A tryptophan on one helix, with leucine, valine and alanine side chains nearby, is the landmark of this site on an HTH-type transcriptional regulator from Bacillota. The binder is a 68-residue helical miniprotein. All structures and binding outcomes here come from computer prediction, and none is measured.

Target sequence: MEEKVAQQIGDRVRQLRIKKGISLEGFASKSHISKLTLMKIEKGEGNPTLSVVWKIANGLGVPVASLLMVEEGIELSRKNQSLELASSDKQFIVEPMFQKNHYELYRGYLKPGAIYQSDPHPQGVLECVTVMTNELIVRIGDEAYHLLEHDGIRFNGDKIHLYENPTEELTVLHFVITYEGW

Starting binder: GLSEEELKRAREIIKKTVKEVKEKYPGKSQLEKFYIAVDRLAPELMKEGLMAIEFMQLLKEIKKALRE

Folding the sequences together gives this model.
Amino acid sequence: MEEKVAQQIGDRVRQLRIKKGISLEGFASKSHISKLTLMKIEKGEGNPTLSVVWKIANGLGVPVASLLMVEEGIELSRKNQSLELASSDKQFIVEPMFQKNHYELYRGYLKPGAIYQSDPHPQGVLECVTVMTNELIVRIGDEAYHLLEHDGIRFNGDKIHLYENPTEELTVLHFVITYEGW
Amino acid sequence: GLSEEELKRAREIIKKTVKEVKEKYPGKSQLEKFYIAVDRLAPELMKEGLMAIEFMQLLKEIKKALRE
Repeated sequence: MEEKVAQQIGDRVRQLRIKKGISLEGFASKSHISKLTLMKIEKGEGNPTLSVVWKIANGLGVPVASLLMVEEGIELSRKNQSLELASSDKQFIVEPMFQKNHYELYRGYLKPGAIYQSDPHPQGVLECVTVMTNELIVRIGDEAYHLLEHDGIRFNGDKIHLYENPTEELTVLHFVITYEGW
Repeated sequence: GLSEEELKRAREIIKKTVKEVKEKYPGKSQLEKFYIAVDRLAPELMKEGLMAIEFMQLLKEIKKALRE
């Protein structure tokens, strides 16, 4: 097993457990894994099965993939190097810039008059939107927030929300979706 | 690591699951679809007795299938 992988898993498990205020004993009981095994895993020792890592992820309330992904160092994102994603009506075009364990960054193009409804993200996800060009209306529940060029809004992404371009010009946005550890 | 035979079987399971995730959750981000796909695949692949490092080899296959 790669030593770097075991250390990364252990560090993430320890960080999340401490953040939640859970003792090793309490987590062993909750995860159905022995305290000794958890100690070894958190120290980056041992070669855990997928089943053990799965139990840990469930006990922490995080996706198992968030414990297993290794982030790269310096990474560049250049325009036109990413696959574009389109809404079904093709009125909202999205370019992924970075997709990491803790966050995703996108550039979005919302055509004149377009309305895009986003499905809710998982609980604990925060979304930050900044307007790069033109204007945007963000609707969350019964509230509407009108953003001008360079304005931003941050909200809980676990609710249905809509983006609206009320103008006859293209709106360009950046979106950050953050995963705050469960 | 995984044998060629194990990797071939895993790829078939991955392709099927990723197709289903793409169809069911078209509005989710690529990362959200990846997490959903992994959560669905992990129980099926646990039957094979995989070590965590072996499953990590499959994470690249899952990401590749999602981009396609």

The binder's second helix lies across the target's W54 and A65, a loop runs beside the target's N47 to L50, and the third helix reaches the target's L68. Substitutions are always in the binder. Each mutant is compared with the baseline, the best design up to that point.

## Mutant 1: positions 39 and 50

What does D39E/L50M do to the starting design?

Result: Predicted binding is much stronger, and this becomes the baseline. Binder D39 only rests against target W54. The longer glutamate also reaches target P63 and hydrogen-bonds to the backbone of V64. Binder position 50 keeps its backbone hydrogen bond with the target's own L50. The glutamate's reach is the likelier explanation, though the substitutions are not tested apart.

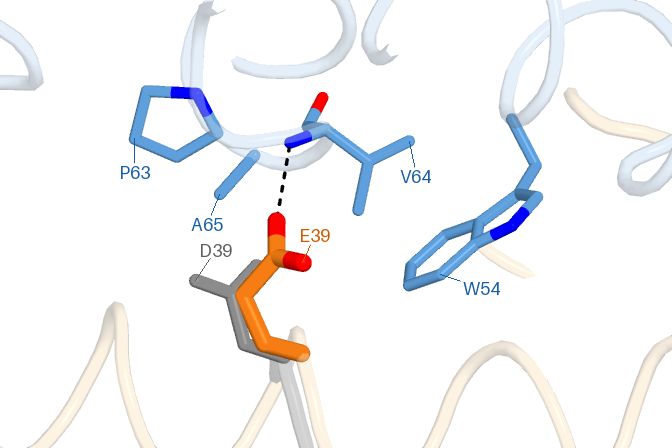
D39E beside target W54, P63, V64 and A65, with the old side chain gray, the new one orange and target residues blue. The close-ups each come from a single predicted structure, whose polar contacts are dashed; the discussion ignores those that don't recur across predictions.

## Mutant 2: positions 53 and 56

How does I53M/M56I fare in the third helix?

Result: The pair strengthens predicted binding and is kept. Binder residue 53 moves from target E2 to V5 and A6, nonpolar partners that suit methionine. Binder residue 56 retains target L68 but gives up V5, I9 and V70. With contacts both won and lost, the source of the gain is unclear.

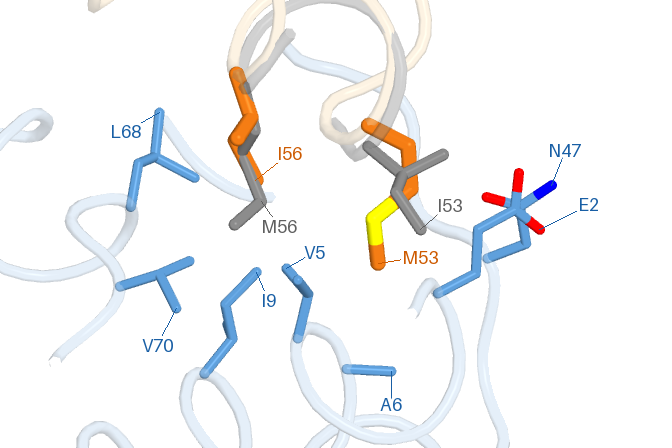
I53M and M56I near target E2, V5, A6, I9 and L68.

## Mutant 3: positions 38 and 52

What happens when V38I/A52L enlarges two nonpolar side chains?

Result: Predicted binding is weaker, so the baseline stands. Binder I38 touches target A65, as valine does. Binder L52 keeps its hold on target P48, adding contact with V53 and a hydrogen bond from its backbone to N47. However, the binder shifts, and its S29 loses hydrogen bonds to target E104 and Y179, which may outweigh those gains.

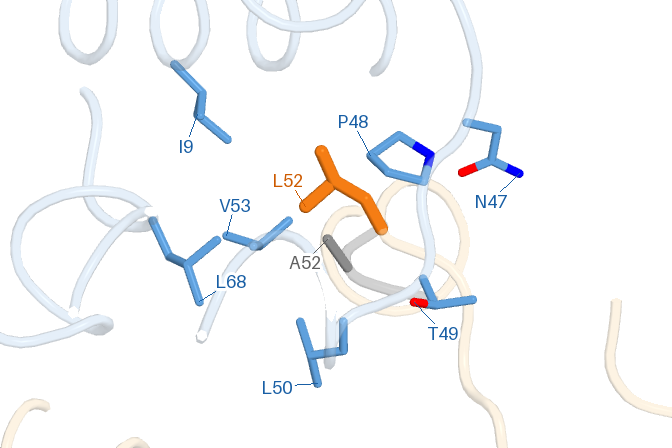
A52L among target N47, P48, V53 and L68.

## Mutant 4: positions 1 and 52

And if the leucine comes with a terminal serine, in G1S/A52L?

Result: This mutant is also weaker in predicted binding and is dropped. Binder residue 1 has no lasting contact with the target in either form. Binder L52 makes the same new contacts, and binder S29 loses the same hydrogen bonds. This points to A52L as the cost in this setting.

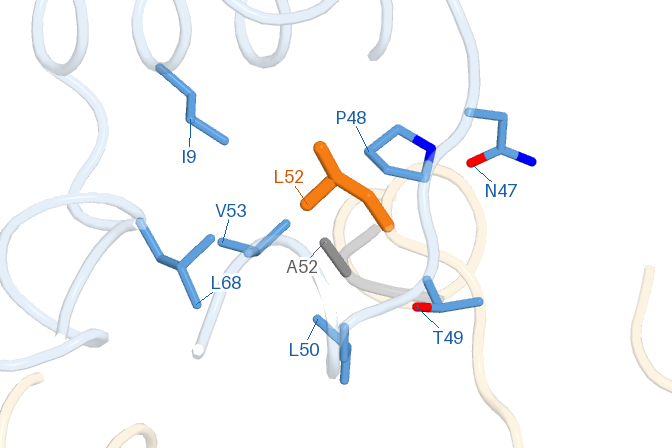
A52L beside target N47, P48 and V53.

## Mutant 5: positions 38, 42 and 52

What about the combination V38I/A42V/A52L?

Result: Binding is predicted to be stronger, and all three substitutions join the baseline. Binder A42 touches target L50 and W54, whereas valine sits against W54 and V64. The binder shifts, its I38 reaches target L68, and its E39 engages target A65 through packing and a backbone hydrogen bond.

Only A42V separates this from mutant 3, so it earns the credit in this background. Binder S29 still loses its hydrogen bonds, but the branched valine probably seats the second helix well enough to compensate.

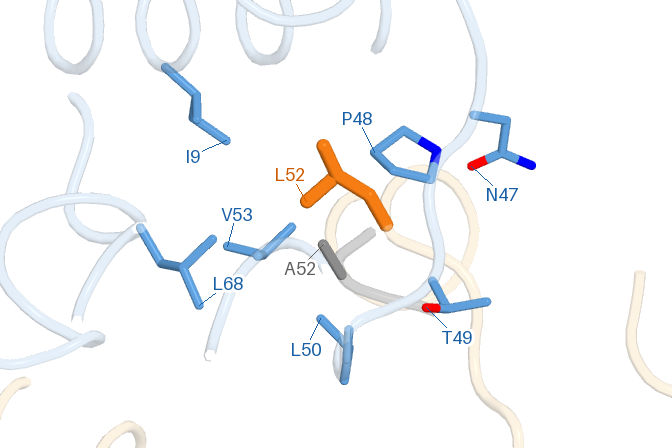
A52L with target N47, P48, L50 and V53.

## Mutant 6: positions 35 and 39

How does the second helix respond to Y35V/E39Y?

Result: Predicted binding weakens, and the pair is discarded. Binder V35 keeps target M69 but loses P63 and A65. Binder Y39 finds no stable partner, forfeiting the glutamate's hydrogen bonds to the target backbone at V64 and A65. A carboxylate suits exposed backbone NH groups, so its removal is a plausible cause.

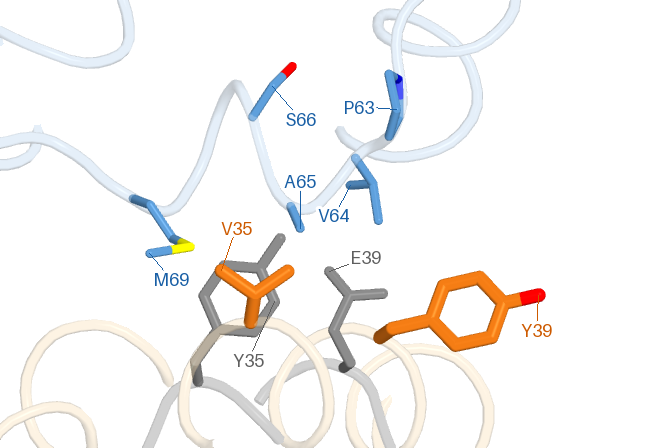
Y35V and E39Y near target P63, V64, A65 and M69.

## Mutant 7: positions 51 and 52

What follows from M51S/L52F, where the loop meets the third helix?

Result: Predicted binding is far weaker, leaving the baseline unchanged. Binder M51 lies along target N47, P48 and T49, which the short serine only grazes. Binder F52 reaches target I9 and L68 but loses the hydrogen bond to N47. The ring's added contacts apparently do not make up for a looser grip on the target loop.

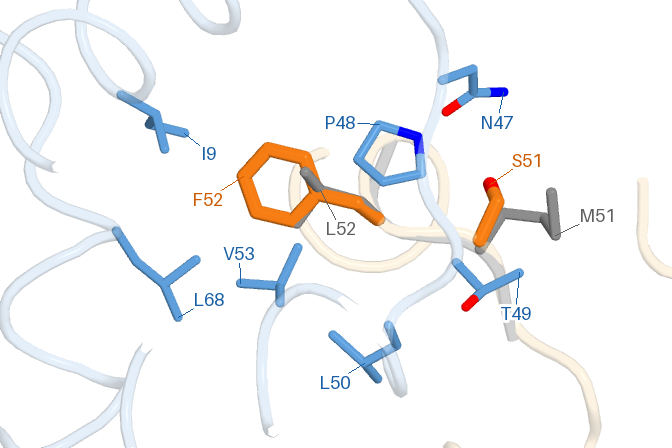
M51S and L52F near target I9, N47, P48, T49 and L68, with the old binder laid onto the new pose.

## Mutant 8: positions 46 and 53

Where does exchanging two methionines, in M46Y/M53N, lead?

Result: It leads to weaker predicted binding and is not kept. Binder Y46 touches the same target residues as methionine: L50, S51 and W54. Binder N53 stays with target N47 but loses E2. A rigid ring may fit less well than a flexible chain, although the contacts do not settle which substitution matters.

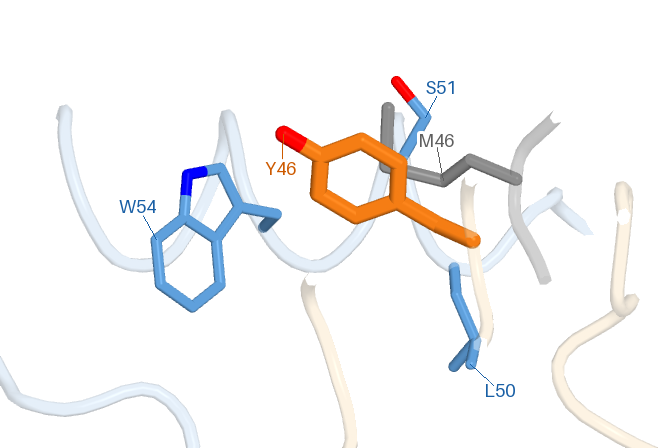
M46Y against target L50, S51 and W54.

## Mutant 9: positions 42, 51 and 52

What is the effect of V42L/M51Q/L52R?

Result: Predicted binding is very much weaker, and the baseline stays. The mutant has no reliable modelled placement, so its contacts cannot be read. Arginine brings a charge to where binder L52 meets the nonpolar target P48 and V53. That looks unfavorable, but the other substitutions could share the blame.

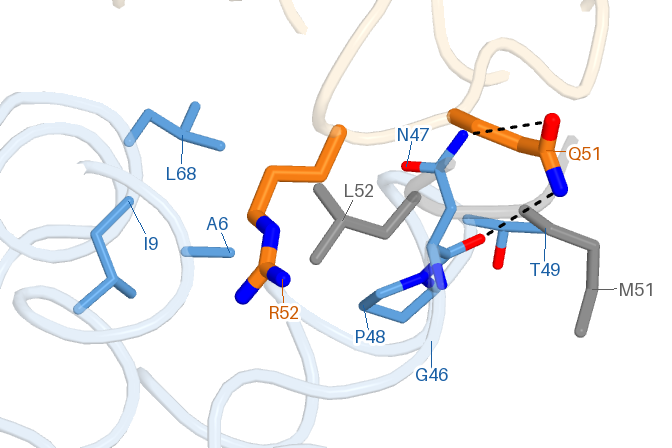
M51Q and L52R near target I9, N47, P48 and T49.

## Mutant 10: positions 50 and 55

How does the interface take M50Q/F55W?

Result: Much weaker predicted binding rules this pair out. Binder Q50 preserves the backbone pairing with target L50. Binder W55 still touches target L50 and L68 and adds a hydrogen bond to the L68 backbone, while binder E39 loses target P63. These modest changes do not explain so large a drop, though the bulkier ring or the polar glutamine may fit poorly.

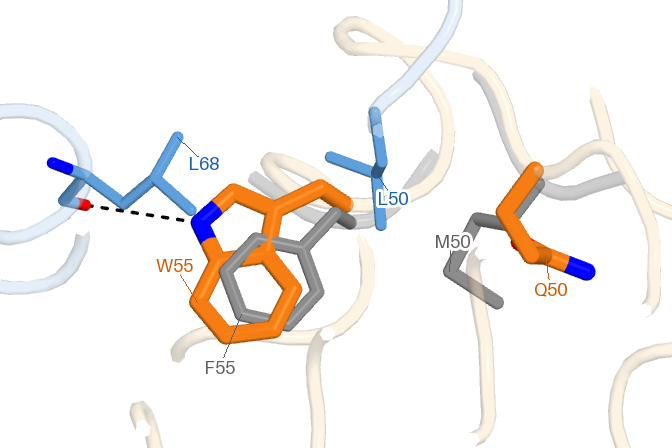
M50Q and F55W beside target L50 and L68, with the old binder laid onto the new pose.

## Mutant 11: positions 39, 50 and 51

What comes of E39L/M50S/M51L?

Result: The prediction is for far weaker binding, and none of these is kept. No trustworthy arrangement of the complex emerges. Leucine at binder position 39 cannot make the glutamate's hydrogen bonds, and both methionines facing the target's N47 to L50 stretch are gone. Two anchoring regions may therefore be disturbed at once.

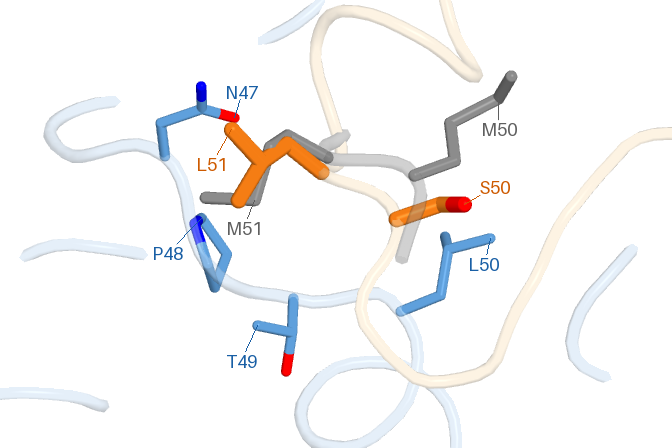
M50S and M51L near target N47, P48, T49 and L50.

## Mutant 12: positions 42 and 55

Which way does V42E/F55A move the design?

Result: It moves to much weaker predicted binding, so the baseline holds. Binder E42 keeps target W54 but loses V64, and binder A55 keeps target L50 but loses L68. The binder shifts, breaking the hydrogen bond between its E39 and target V64. Adding a charge and removing a ring probably both undermine this nonpolar patch.

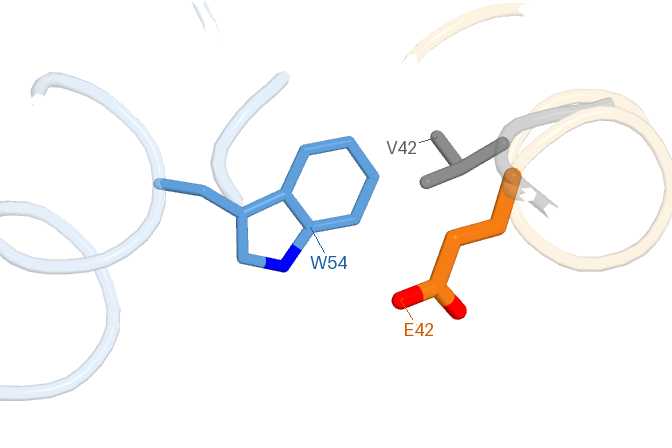
V42E beside target W54, with the old binder laid onto the new pose.

## Mutant 13: positions 31 and 38

What do two aromatic rings, L31Y/I38F, bring?

Result: They bring weaker predicted binding and are set aside. Binder Y31 extends beyond target M69 to N101 and Y179, and binder F38 adds target M69 to A65 and L68. The wider contact does not explain the decline, and touching more residues need not mean fitting better.

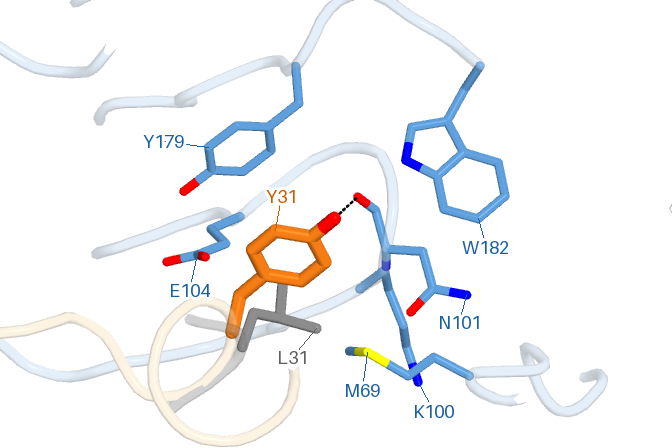
L31Y near target M69, N101 and Y179, with the old binder laid onto the new pose.

## Mutant 14: positions 31 and 35

And what do two polar side chains, L31N/Y35K, bring?

Result: Predicted binding is stronger, making this the new baseline. Binder N31 only brushes target M69, which leucine rests against. Binder K35 keeps target M69 but gives up the tyrosine's contacts with P63 and A65. The contacts offer no clear reason for the gain, though polar groups may suit this edge if it is exposed to water.

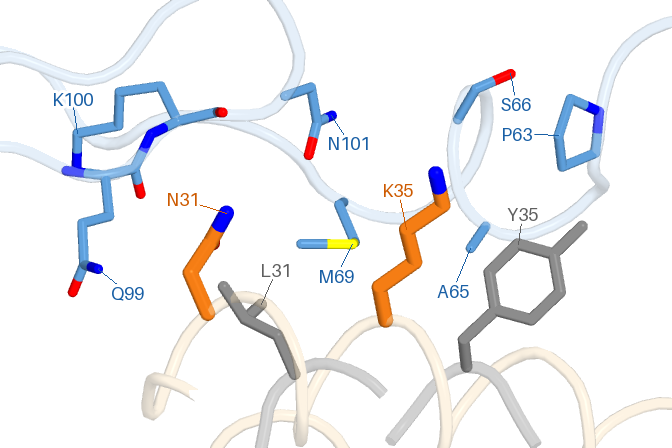
L31N and Y35K near target P63, A65 and M69.

## Mutant 15: positions 15 and 57

How does K15R/Q57E compare?

Result: Predicted binding is essentially unchanged, and the baseline is retained. Binder residue 15 makes no consistent target contact as lysine or arginine. Binder E57 touches target E2 as glutamine does, now bringing two negative charges together without an evident penalty.

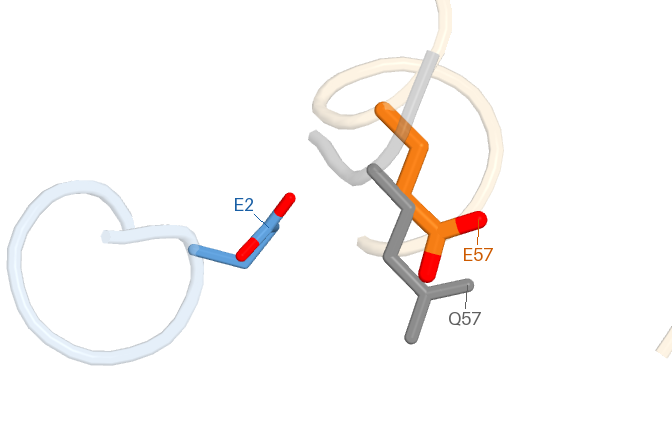
Q57E beside target E2.

## What this target wants

The best design is mutant 14, with much stronger predicted binding than the start. It carries L31N/Y35K/V38I/D39E/A42V/L50M/A52L/I53M/M56I.

Final binder: GLSEEELKRAREIIKKTVKEVKEKYPGKSQNEKFKIAIERLVPELMKEGMMLMEFIQLLKEIKKALRE

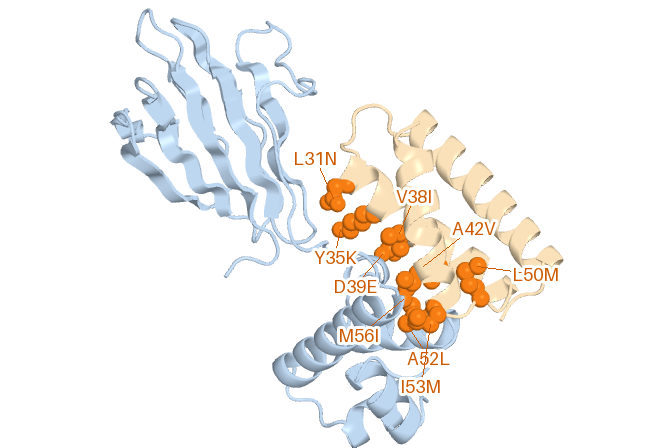
The final complex, with the target pale blue, the binder pale orange and side chains that differ from the start as orange spheres.

The predictions favor a nonpolar core that fits closely. Binder V42, P43 and M46 cover target W54, while binder I38 and F55 meet target L68. A compact, branched valine at position 42 is the best-isolated gain. Beside this core, they favor glutamate at binder position 39, long enough to hydrogen-bond to the target backbone at V64 and A65.

Along the target's N47 to L50 stretch, the favored design uses backbone hydrogen bonds and the nonpolar binder residues M50, M51, L52 and M53, although the leucine appears only in a successful baseline alongside V42. Binder I56 covers target V5, A6 and I9, and polar residues suit binder positions 31 and 35.

The predictions argue against charge at binder positions 42 and 52, replacing E39 or M51, resizing F55, and adding rings merely to make more contact. Because these changes come in combinations, each warning remains an inference.